The binder covers a patch of β-strands and adjoining loops on a catechol 2,3-dioxygenase-like enzyme of the lactoylglutathione lyase family. Every structure and outcome below is a computed prediction, with no experimental check.

Target: MSTPQEDQGGATEVVKEPTTLLKLEVVVIPVADVDRALRFYQGLGWRLDADYEAGPKFRIVQLTPPGSACSIHLGRGLTPAAPGTAQGTYLVVSNIDQARADLISRGVEVSEVYHNVYDTGDQERVDGPAPDRRSYASFASFTDPDGNGWLLQEVKERQPGR

Starting binder: QSPVELMLRIASIAIRQIAQREDDDESEDDDEVLEDLIESLEEAIEENPEDAEGLRRMLQTVKDLLEFRRRMRRLRRQ

Co-folded model of the target and the binder:
Amino acid sequence: MSTPQEDQGGATEVVKEPTTLLKLEVVVIPVADVDRALRFYQGLGWRLDADYEAGPKFRIVQLTPPGSACSIHLGRGLTPAAPGTAQGTYLVVSNIDQARADLISRGVEVSEVYHNVYDTGDQERVDGPAPDRRSYASFASFTDPDGNGWLLQEVKERQPGR
Amino acid sequence: QSPVELMLRIASIAIRQIAQREDDDESEDDDEVLEDLIESLEEAIEENPEDAEGLRRMLQTVKDLLEFRRRMRRLRRQ
């Protein structure tokens, strides 16, 4: 009487535990005035996927930045976070000067492009893109009407693993 | 993103938010959310009959939650 044993992958390296896949698909951006925020993000050219209301206290607006697998949610009844408190979210761009100019042409106030140096042991912000234009080194920032912050980061060539 | 996926995402978020709130706050407003969701799910099923199995399960979940909440409210007010 043999006991069938299912081959878990057919190779000696199959014993490794599988990695659970996680996808960051939606981030809630807390806003005070949903229509004002919708106009702002839609005005950036972000795709409006949904604008749904149910009852007096629930609204959800989904917008997706061009080329992104992740979307944002704006609305009512979505988050306890105070409006304007989202910070530290990066938008990766292939050309930061072009991205900045495009945002400005759409009426957004965008910071000057900057990079950081660490020569003295402290981080020092320096005007202009990194002189060698290496990926990950050049930044700009803007905010939405509620004060939620966005960072642009230039990535021309990705390191392996992305 | 398909309309079915969007509707399922929206409904799941809405019922989760309602379930997280204290029962005695905003209860009738939350019932309105569930009622509107039922209507929207029924419309989505009609418009997407080939992809409606998940929508039908969500519809039943929302209906059951609404009925449970209404029953609990009646019992607490006696």

The target's strands present Y52, F58 and I60, with polar Q62 nearby, while its loops contribute acidic E25 and basic K57. The binder meets them with helix 1, helix 2 and the loop between. Each mutant is compared with the parent sequence, meaning the best design so far, and mutations are always in the binder.

## Mutant 1: both contact helices

Start with I10→Y + I13→M + D29→E + V33→L. Binder I10 rests on target Y52 and I60, I13 on F58, D29 on P56 and K57, and V33 on A54 and F58. Against the parent sequence, this set likely loses heavily on binding. No reliable pose emerges. All four side chains grow, so crowding is plausible, but none can be singled out.

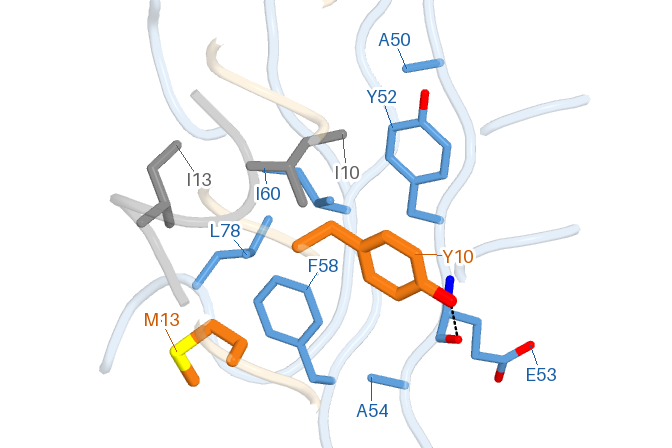
I10→Y and I13→M near target Y52, F58 and I60, with old side chains gray, new ones orange and target residues blue. Here and below, any dashes link polar atoms that lie close in one sampled model; the text counts only contacts that most of the models share.

## Mutant 2: positions 10 and 32

In I10→R + E32→L, the isoleucine again comes off target Y52 and I60, while the glutamate lay against target G55 and P56. Where these mutations are made, predicted affinity drops sharply, and the binder cannot be placed with confidence. Putting a charge on a hydrophobic surface is usually costly, which makes R10 the likelier culprit.

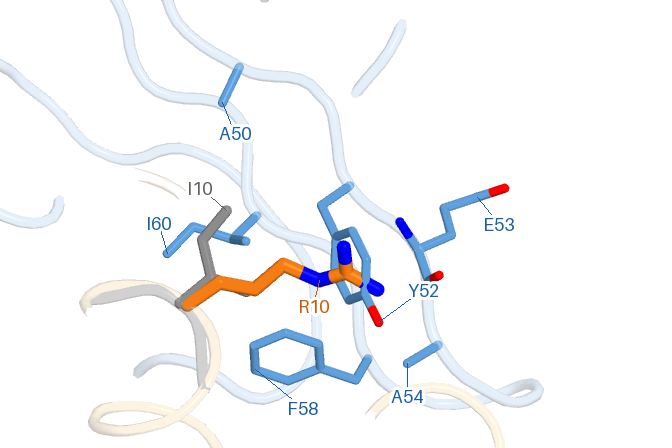
I10→R near target Y52, F58 and I60, overlaid on the parent's pose.

## Mutant 3: positions 27 and 30

S27→D + D30→Y changes a loop residue and one early in helix 2, neither in steady contact with the target. Under this pair, computed affinity moves upward. D27 forms a salt bridge with target K57, and Y30 lies against the same lysine. Lysine offers both a charged tip and a hydrocarbon stem, so an acid and a ring probably complement each other here. This becomes the parent sequence.

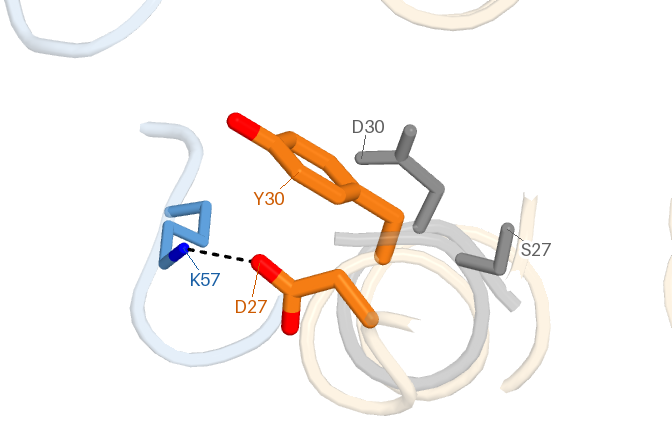
S27→D and D30→Y beside target K57.

## Mutant 4: the chain start and both helices

Next comes Q1→N + M7→F + E32→W + L37→N. Binder Q1 hydrogen-bonds to target Q62, M7 and L37 flank target Y52, and E32 touches target G55 and P56. As for predicted binding, it suffers badly, with no trustworthy pose. Disturbing both hydrophobic partners of Y52 could explain that, though the shorter N1 or bulky W32 may contribute.

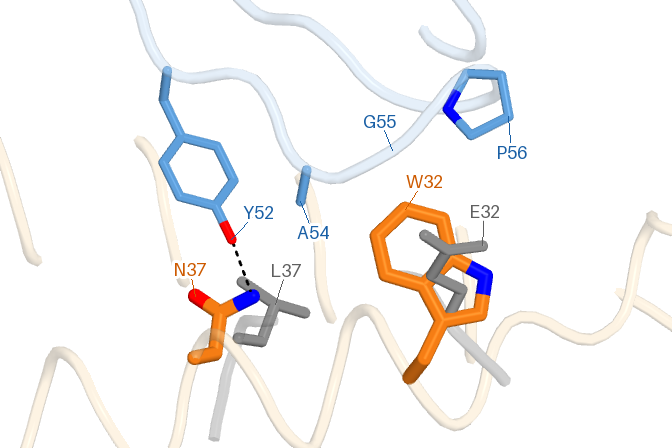
E32→W and L37→N near target Y52, G55 and P56.

## Mutant 5: the loop and helix 2

Take D27→P + D29→E + D36→Q + L37→K. Binder D27 and D29 both pair with target K57, D36 touches target A54 and hydrogen-bonds to the G55 backbone, and L37 sits on target Y52. If you make these mutations, modelled binding goes far down, and the complex has no convincing arrangement. Proline removes a salt bridge and lysine brings charge to an aromatic contact, and either might be damaging.

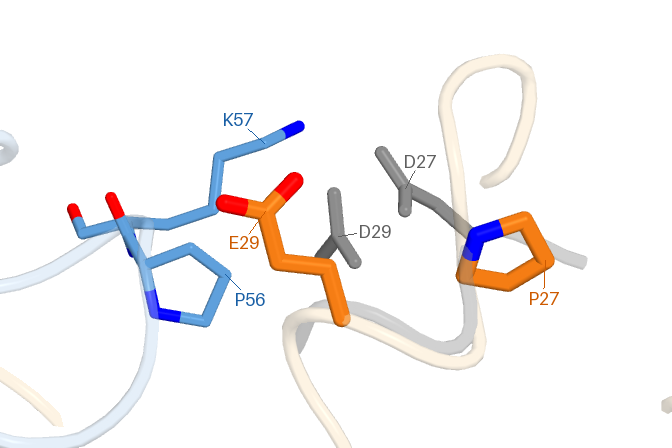
D27→P and D29→E near target P56 and K57, overlaid on the parent's pose.

## Mutant 6: mostly helix 1

Here we have Q1→R + R9→Q + A14→T + E32→Q. Binder Q1 and R9 hydrogen-bond to target Q62, and R9 also pairs with target E25. A14 touches target F58, and E32 the G55–P56 turn. What this produces is much weaker predicted binding, without a dependable pose. Glutamine cannot replace the arginine's salt bridge, which is one possible cause among several.

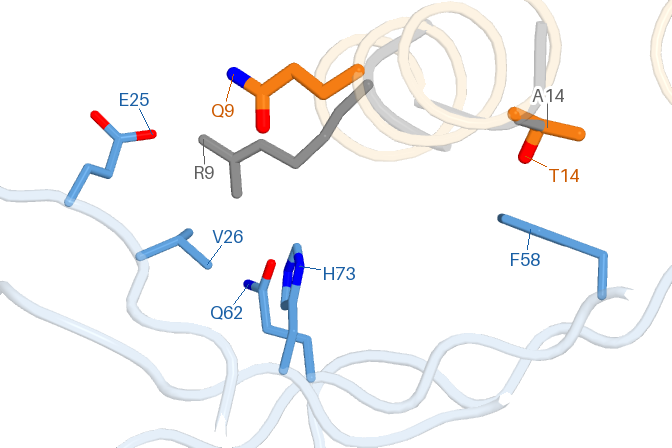
R9→Q and A14→T near target E25, F58 and Q62, overlaid on the parent's pose.

## Mutant 7: two alanines

R9→A + S40→A trims the arginine that engages target E25 and Q62 and the serine that hydrogen-bonds to target Y52. Against the parent sequence, the pair likely loses on binding. A9 has no steady partner, while A40 still touches Y52 but has no hydroxyl to bond with. Binder M7 also leaves Y52. The missing polar bonds probably explain the loss, though their shares are unknown.

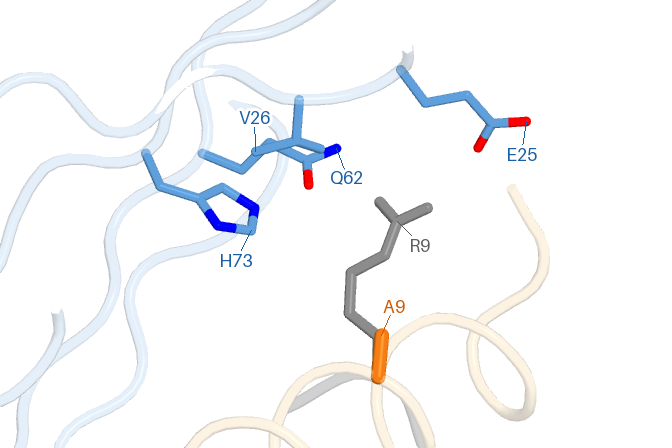
R9→A near target E25, Q62 and H73.

## Mutant 8: early helix 2

Y30→F + E32→V alters the ring on target K57 and the glutamate on target G55 and P56. With both in place, predicted affinity is roughly preserved. F30 and V32 touch the same residues as before, suggesting that neither the tyrosine's hydroxyl nor the glutamate's charge matters much. The parent sequence stays.

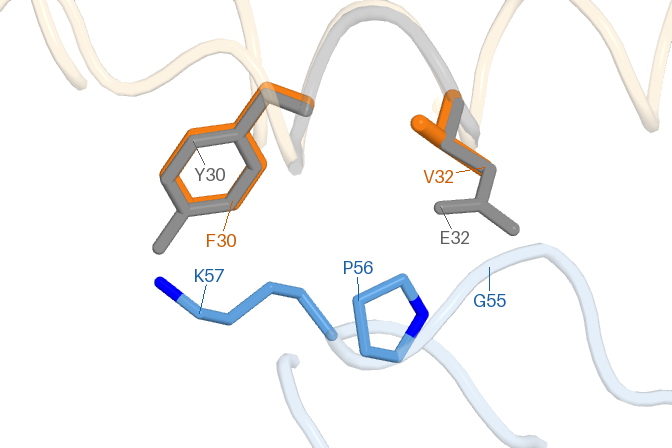
Y30→F and E32→V beside target G55, P56 and K57.

## Mutant 9: all three helices

Now consider A14→G + Q17→F + D36→V + E53→A. Binder A14 touches target F58, Q17 contacts target L78 and bonds to its backbone, and D36 meets target A54 and the G55 backbone. Binder E53, in helix 3, has no steady target contact. Under these mutations, modelled affinity rises.

F17 lies against target K57, F58 and G77, while G14 only grazes F58. V36 keeps the A54 contact, and its backbone hydrogen-bonds to target Y52. A53 remains out of contact. Elsewhere, binder I13 reaches target I60 and D29 loses its salt bridge. Broader nonpolar packing by F17 is an appealing explanation, but it is not isolated. All four mutations are carried forward.

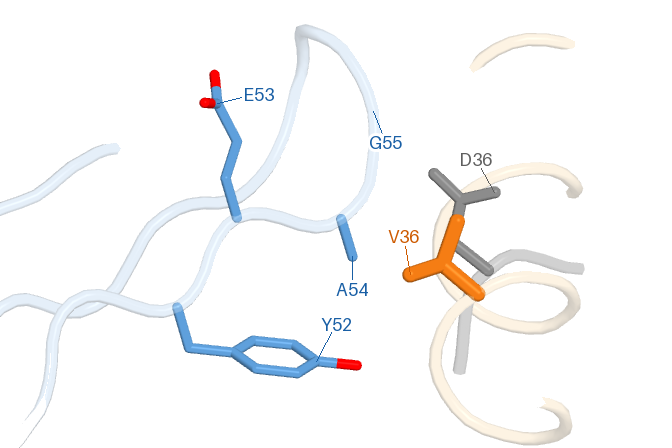
D36→V beside target Y52, A54 and G55.

## Mutant 10: positions 13 and 68

In I13→V + F68→Y, the isoleucine sits on target F58 and I60, and the phenylalanine makes no steady target contact. Predicted binding is essentially unaffected. V13 keeps both partners and Y68 gains none, so a slightly smaller β-branched residue seems sufficient at 13. The parent sequence is retained.

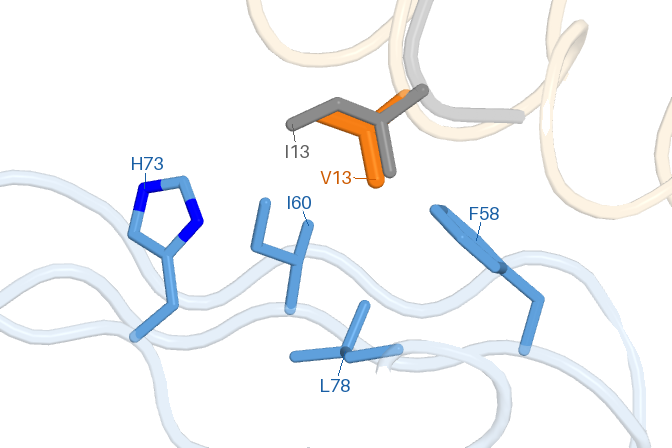
I13→V near target F58 and I60.

## Mutant 11: along the loop and helix 2

D27→E + Y30→E + V33→M + V36→E replaces two partners of target K57, plus the valines on target F58 and A54, respectively. If you make this set, expected binding goes down. Neither E27 nor E30 holds on to K57, although binder E26 picks up a salt bridge to it. M33 touches A54 and F58, and E36 adds a hydrogen bond to the target's G55 backbone. These gains apparently fail to offset the lost grip on K57, so nearby negative charge alone may not be enough.

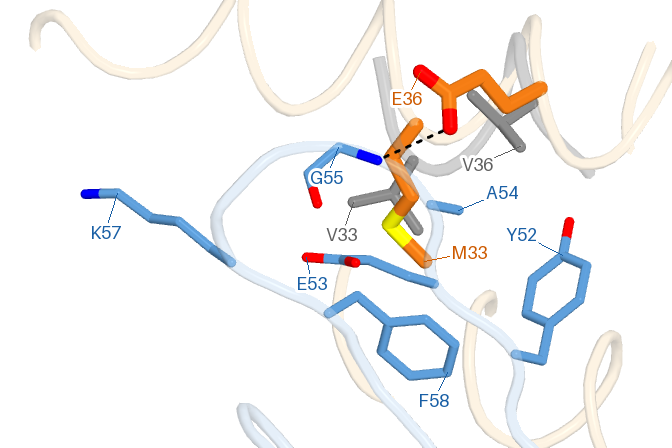
V33→M and V36→E near target Y52, A54, G55 and F58.

## Mutant 12: positions 13 and 33

I13→F + V33→D changes two residues that rest on target F58, with I13 also touching I60. The result is far weaker predicted binding and no credible pose. A large ring may not fit at 13, and aspartate is a poor partner for an aromatic face.

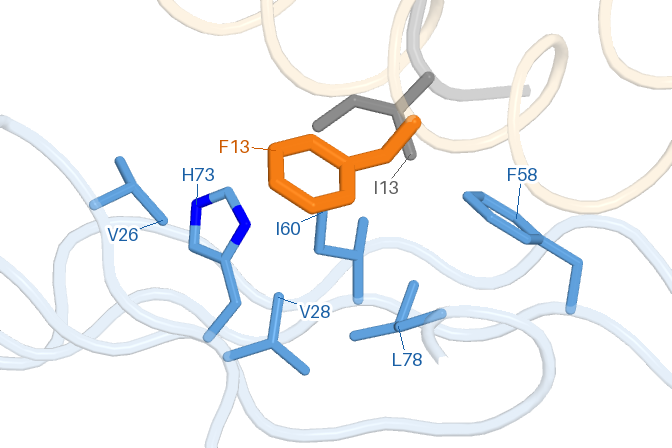
I13→F near target F58, I60 and H73.

## Mutant 13: positions 14 and 30

With G14→S + Y30→P, the old glycine just brushes target F58 and the tyrosine lies on target K57. Against the parent sequence, this likely loses on binding. S14 does touch F58, but P30 has no steady contact, and neighbouring D29 lets go of target P56 and K57. Proline both removes the ring contact and may distort the start of helix 2, making it the stronger suspect.

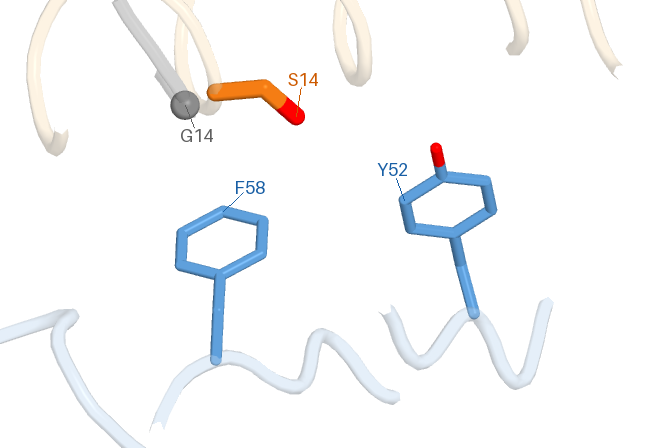
G14→S near target Y52 and F58.

## Mutant 14: positions 13 and 36

I13→L + V36→A swaps the isoleucine on target F58 and I60 and shortens the valine on target A54. Where these are made, computed affinity slips. L13 keeps I60 but loses F58, while A36 retains the A54 contact and the backbone bond to target Y52. Since valine was tolerated at 13, branching close to the backbone may matter there, though the smaller A36 could also cost something.

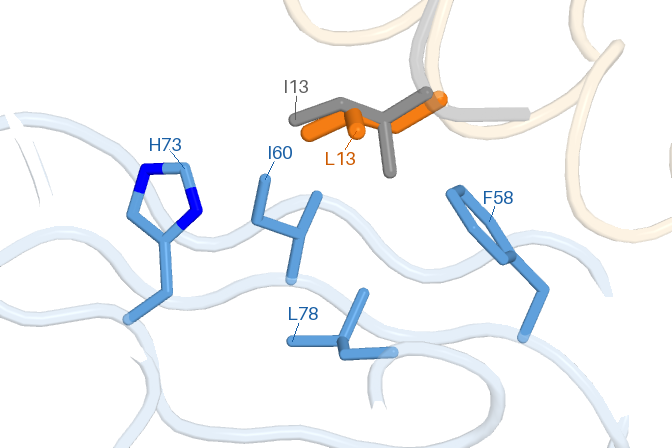
I13→L near target F58 and I60.

## Mutant 15: positions 29 and 33

D29→L + V33→W replaces the aspartate on target P56 and K57 and the valine on target F58. Under this pair, predicted affinity moves steeply downward. L29 hardly reaches target G55, and W33 meets target A54 instead of F58. Binder D27 and Y30 both lose K57, which pairs with binder D24 instead. The tryptophan may be too large, pushing helix 2 out of position.

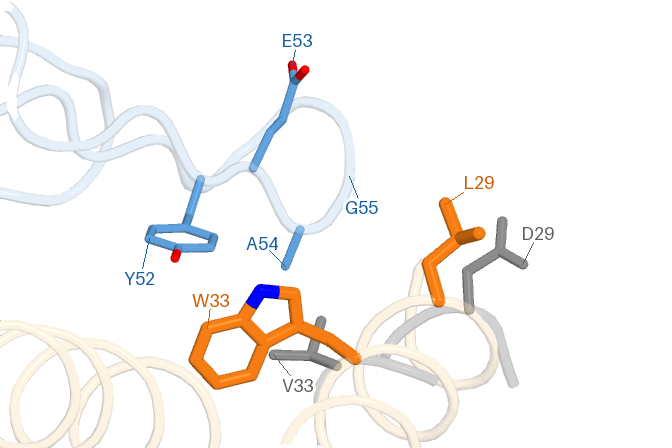
D29→L and V33→W near target Y52, A54 and G55, with the parent overlaid on the mutant's pose.

## Mutant 16: positions 21 and 58

R21→H + M58→L changes binder residues in helices 1 and 3, neither in steady contact with the target. Predicted binding improves. H21 and L58 make no steady contact either, so the interface contacts do not explain the gain. Less positive charge near target K57, or better packing within the binder, are only guesses. Both mutations are kept.

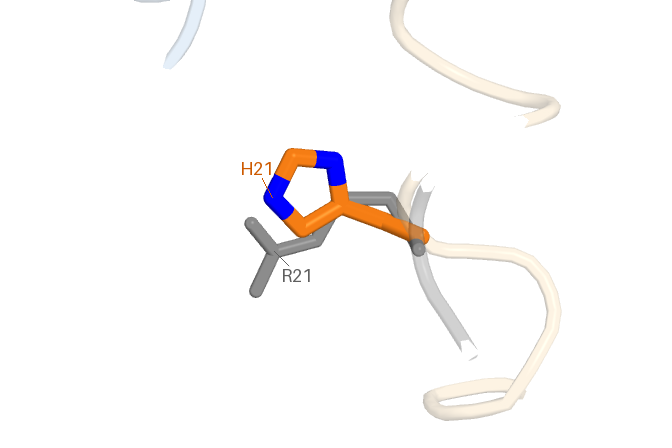
R21→H, with no target residue close enough to be drawn.

## What the predictions favor

The best design is mutant 16, which also carries the mutations of mutants 3 and 9. It has a confidently modelled interface and is predicted to bind far better than the start.

Final binder: QSPVELMLRIASIGIRFIAQHEDDDEDEDYDEVLEVLIESLEEAIEENPEDAAGLRRLLQTVKDLLEFRRRMRRLRRQ

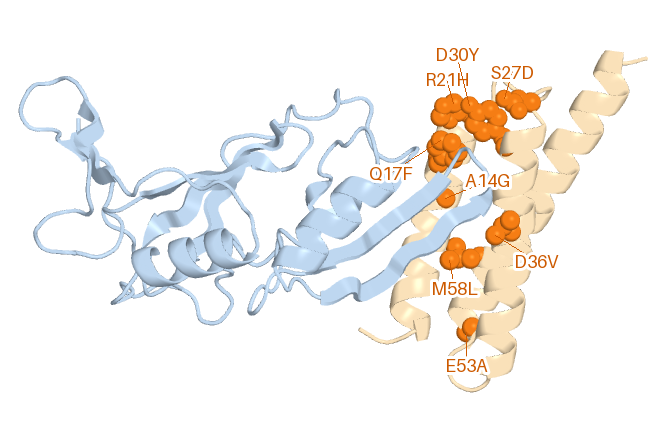
The final complex, with the target pale blue, the binder pale orange and side chains that differ from the start as orange spheres.

The predictions favor a close hydrophobic fit over target Y52, A54, F58 and I60. On the binder, that means isoleucine at 10, isoleucine or valine at 13, valine at 33 and 36, and M7 and L37 beside Y52. Phenylalanine at 17, accompanied by glycine at 14, extends the contact toward target G77.

Around that core, they favor binder R9 for target E25 and Q62, and the S40 hydroxyl for target Y52. Target K57 appears best served by aspartates at 27 and 29 and an aromatic ring at 30. Position 32 tolerates valine as well as glutamate.

Avoid bulky or charged replacements at binder positions 10, 13 and 33, polar ones at 37, and proline at 27 or 30. These warnings all come from combined mutations, so they are firmer as a pattern than for any single residue.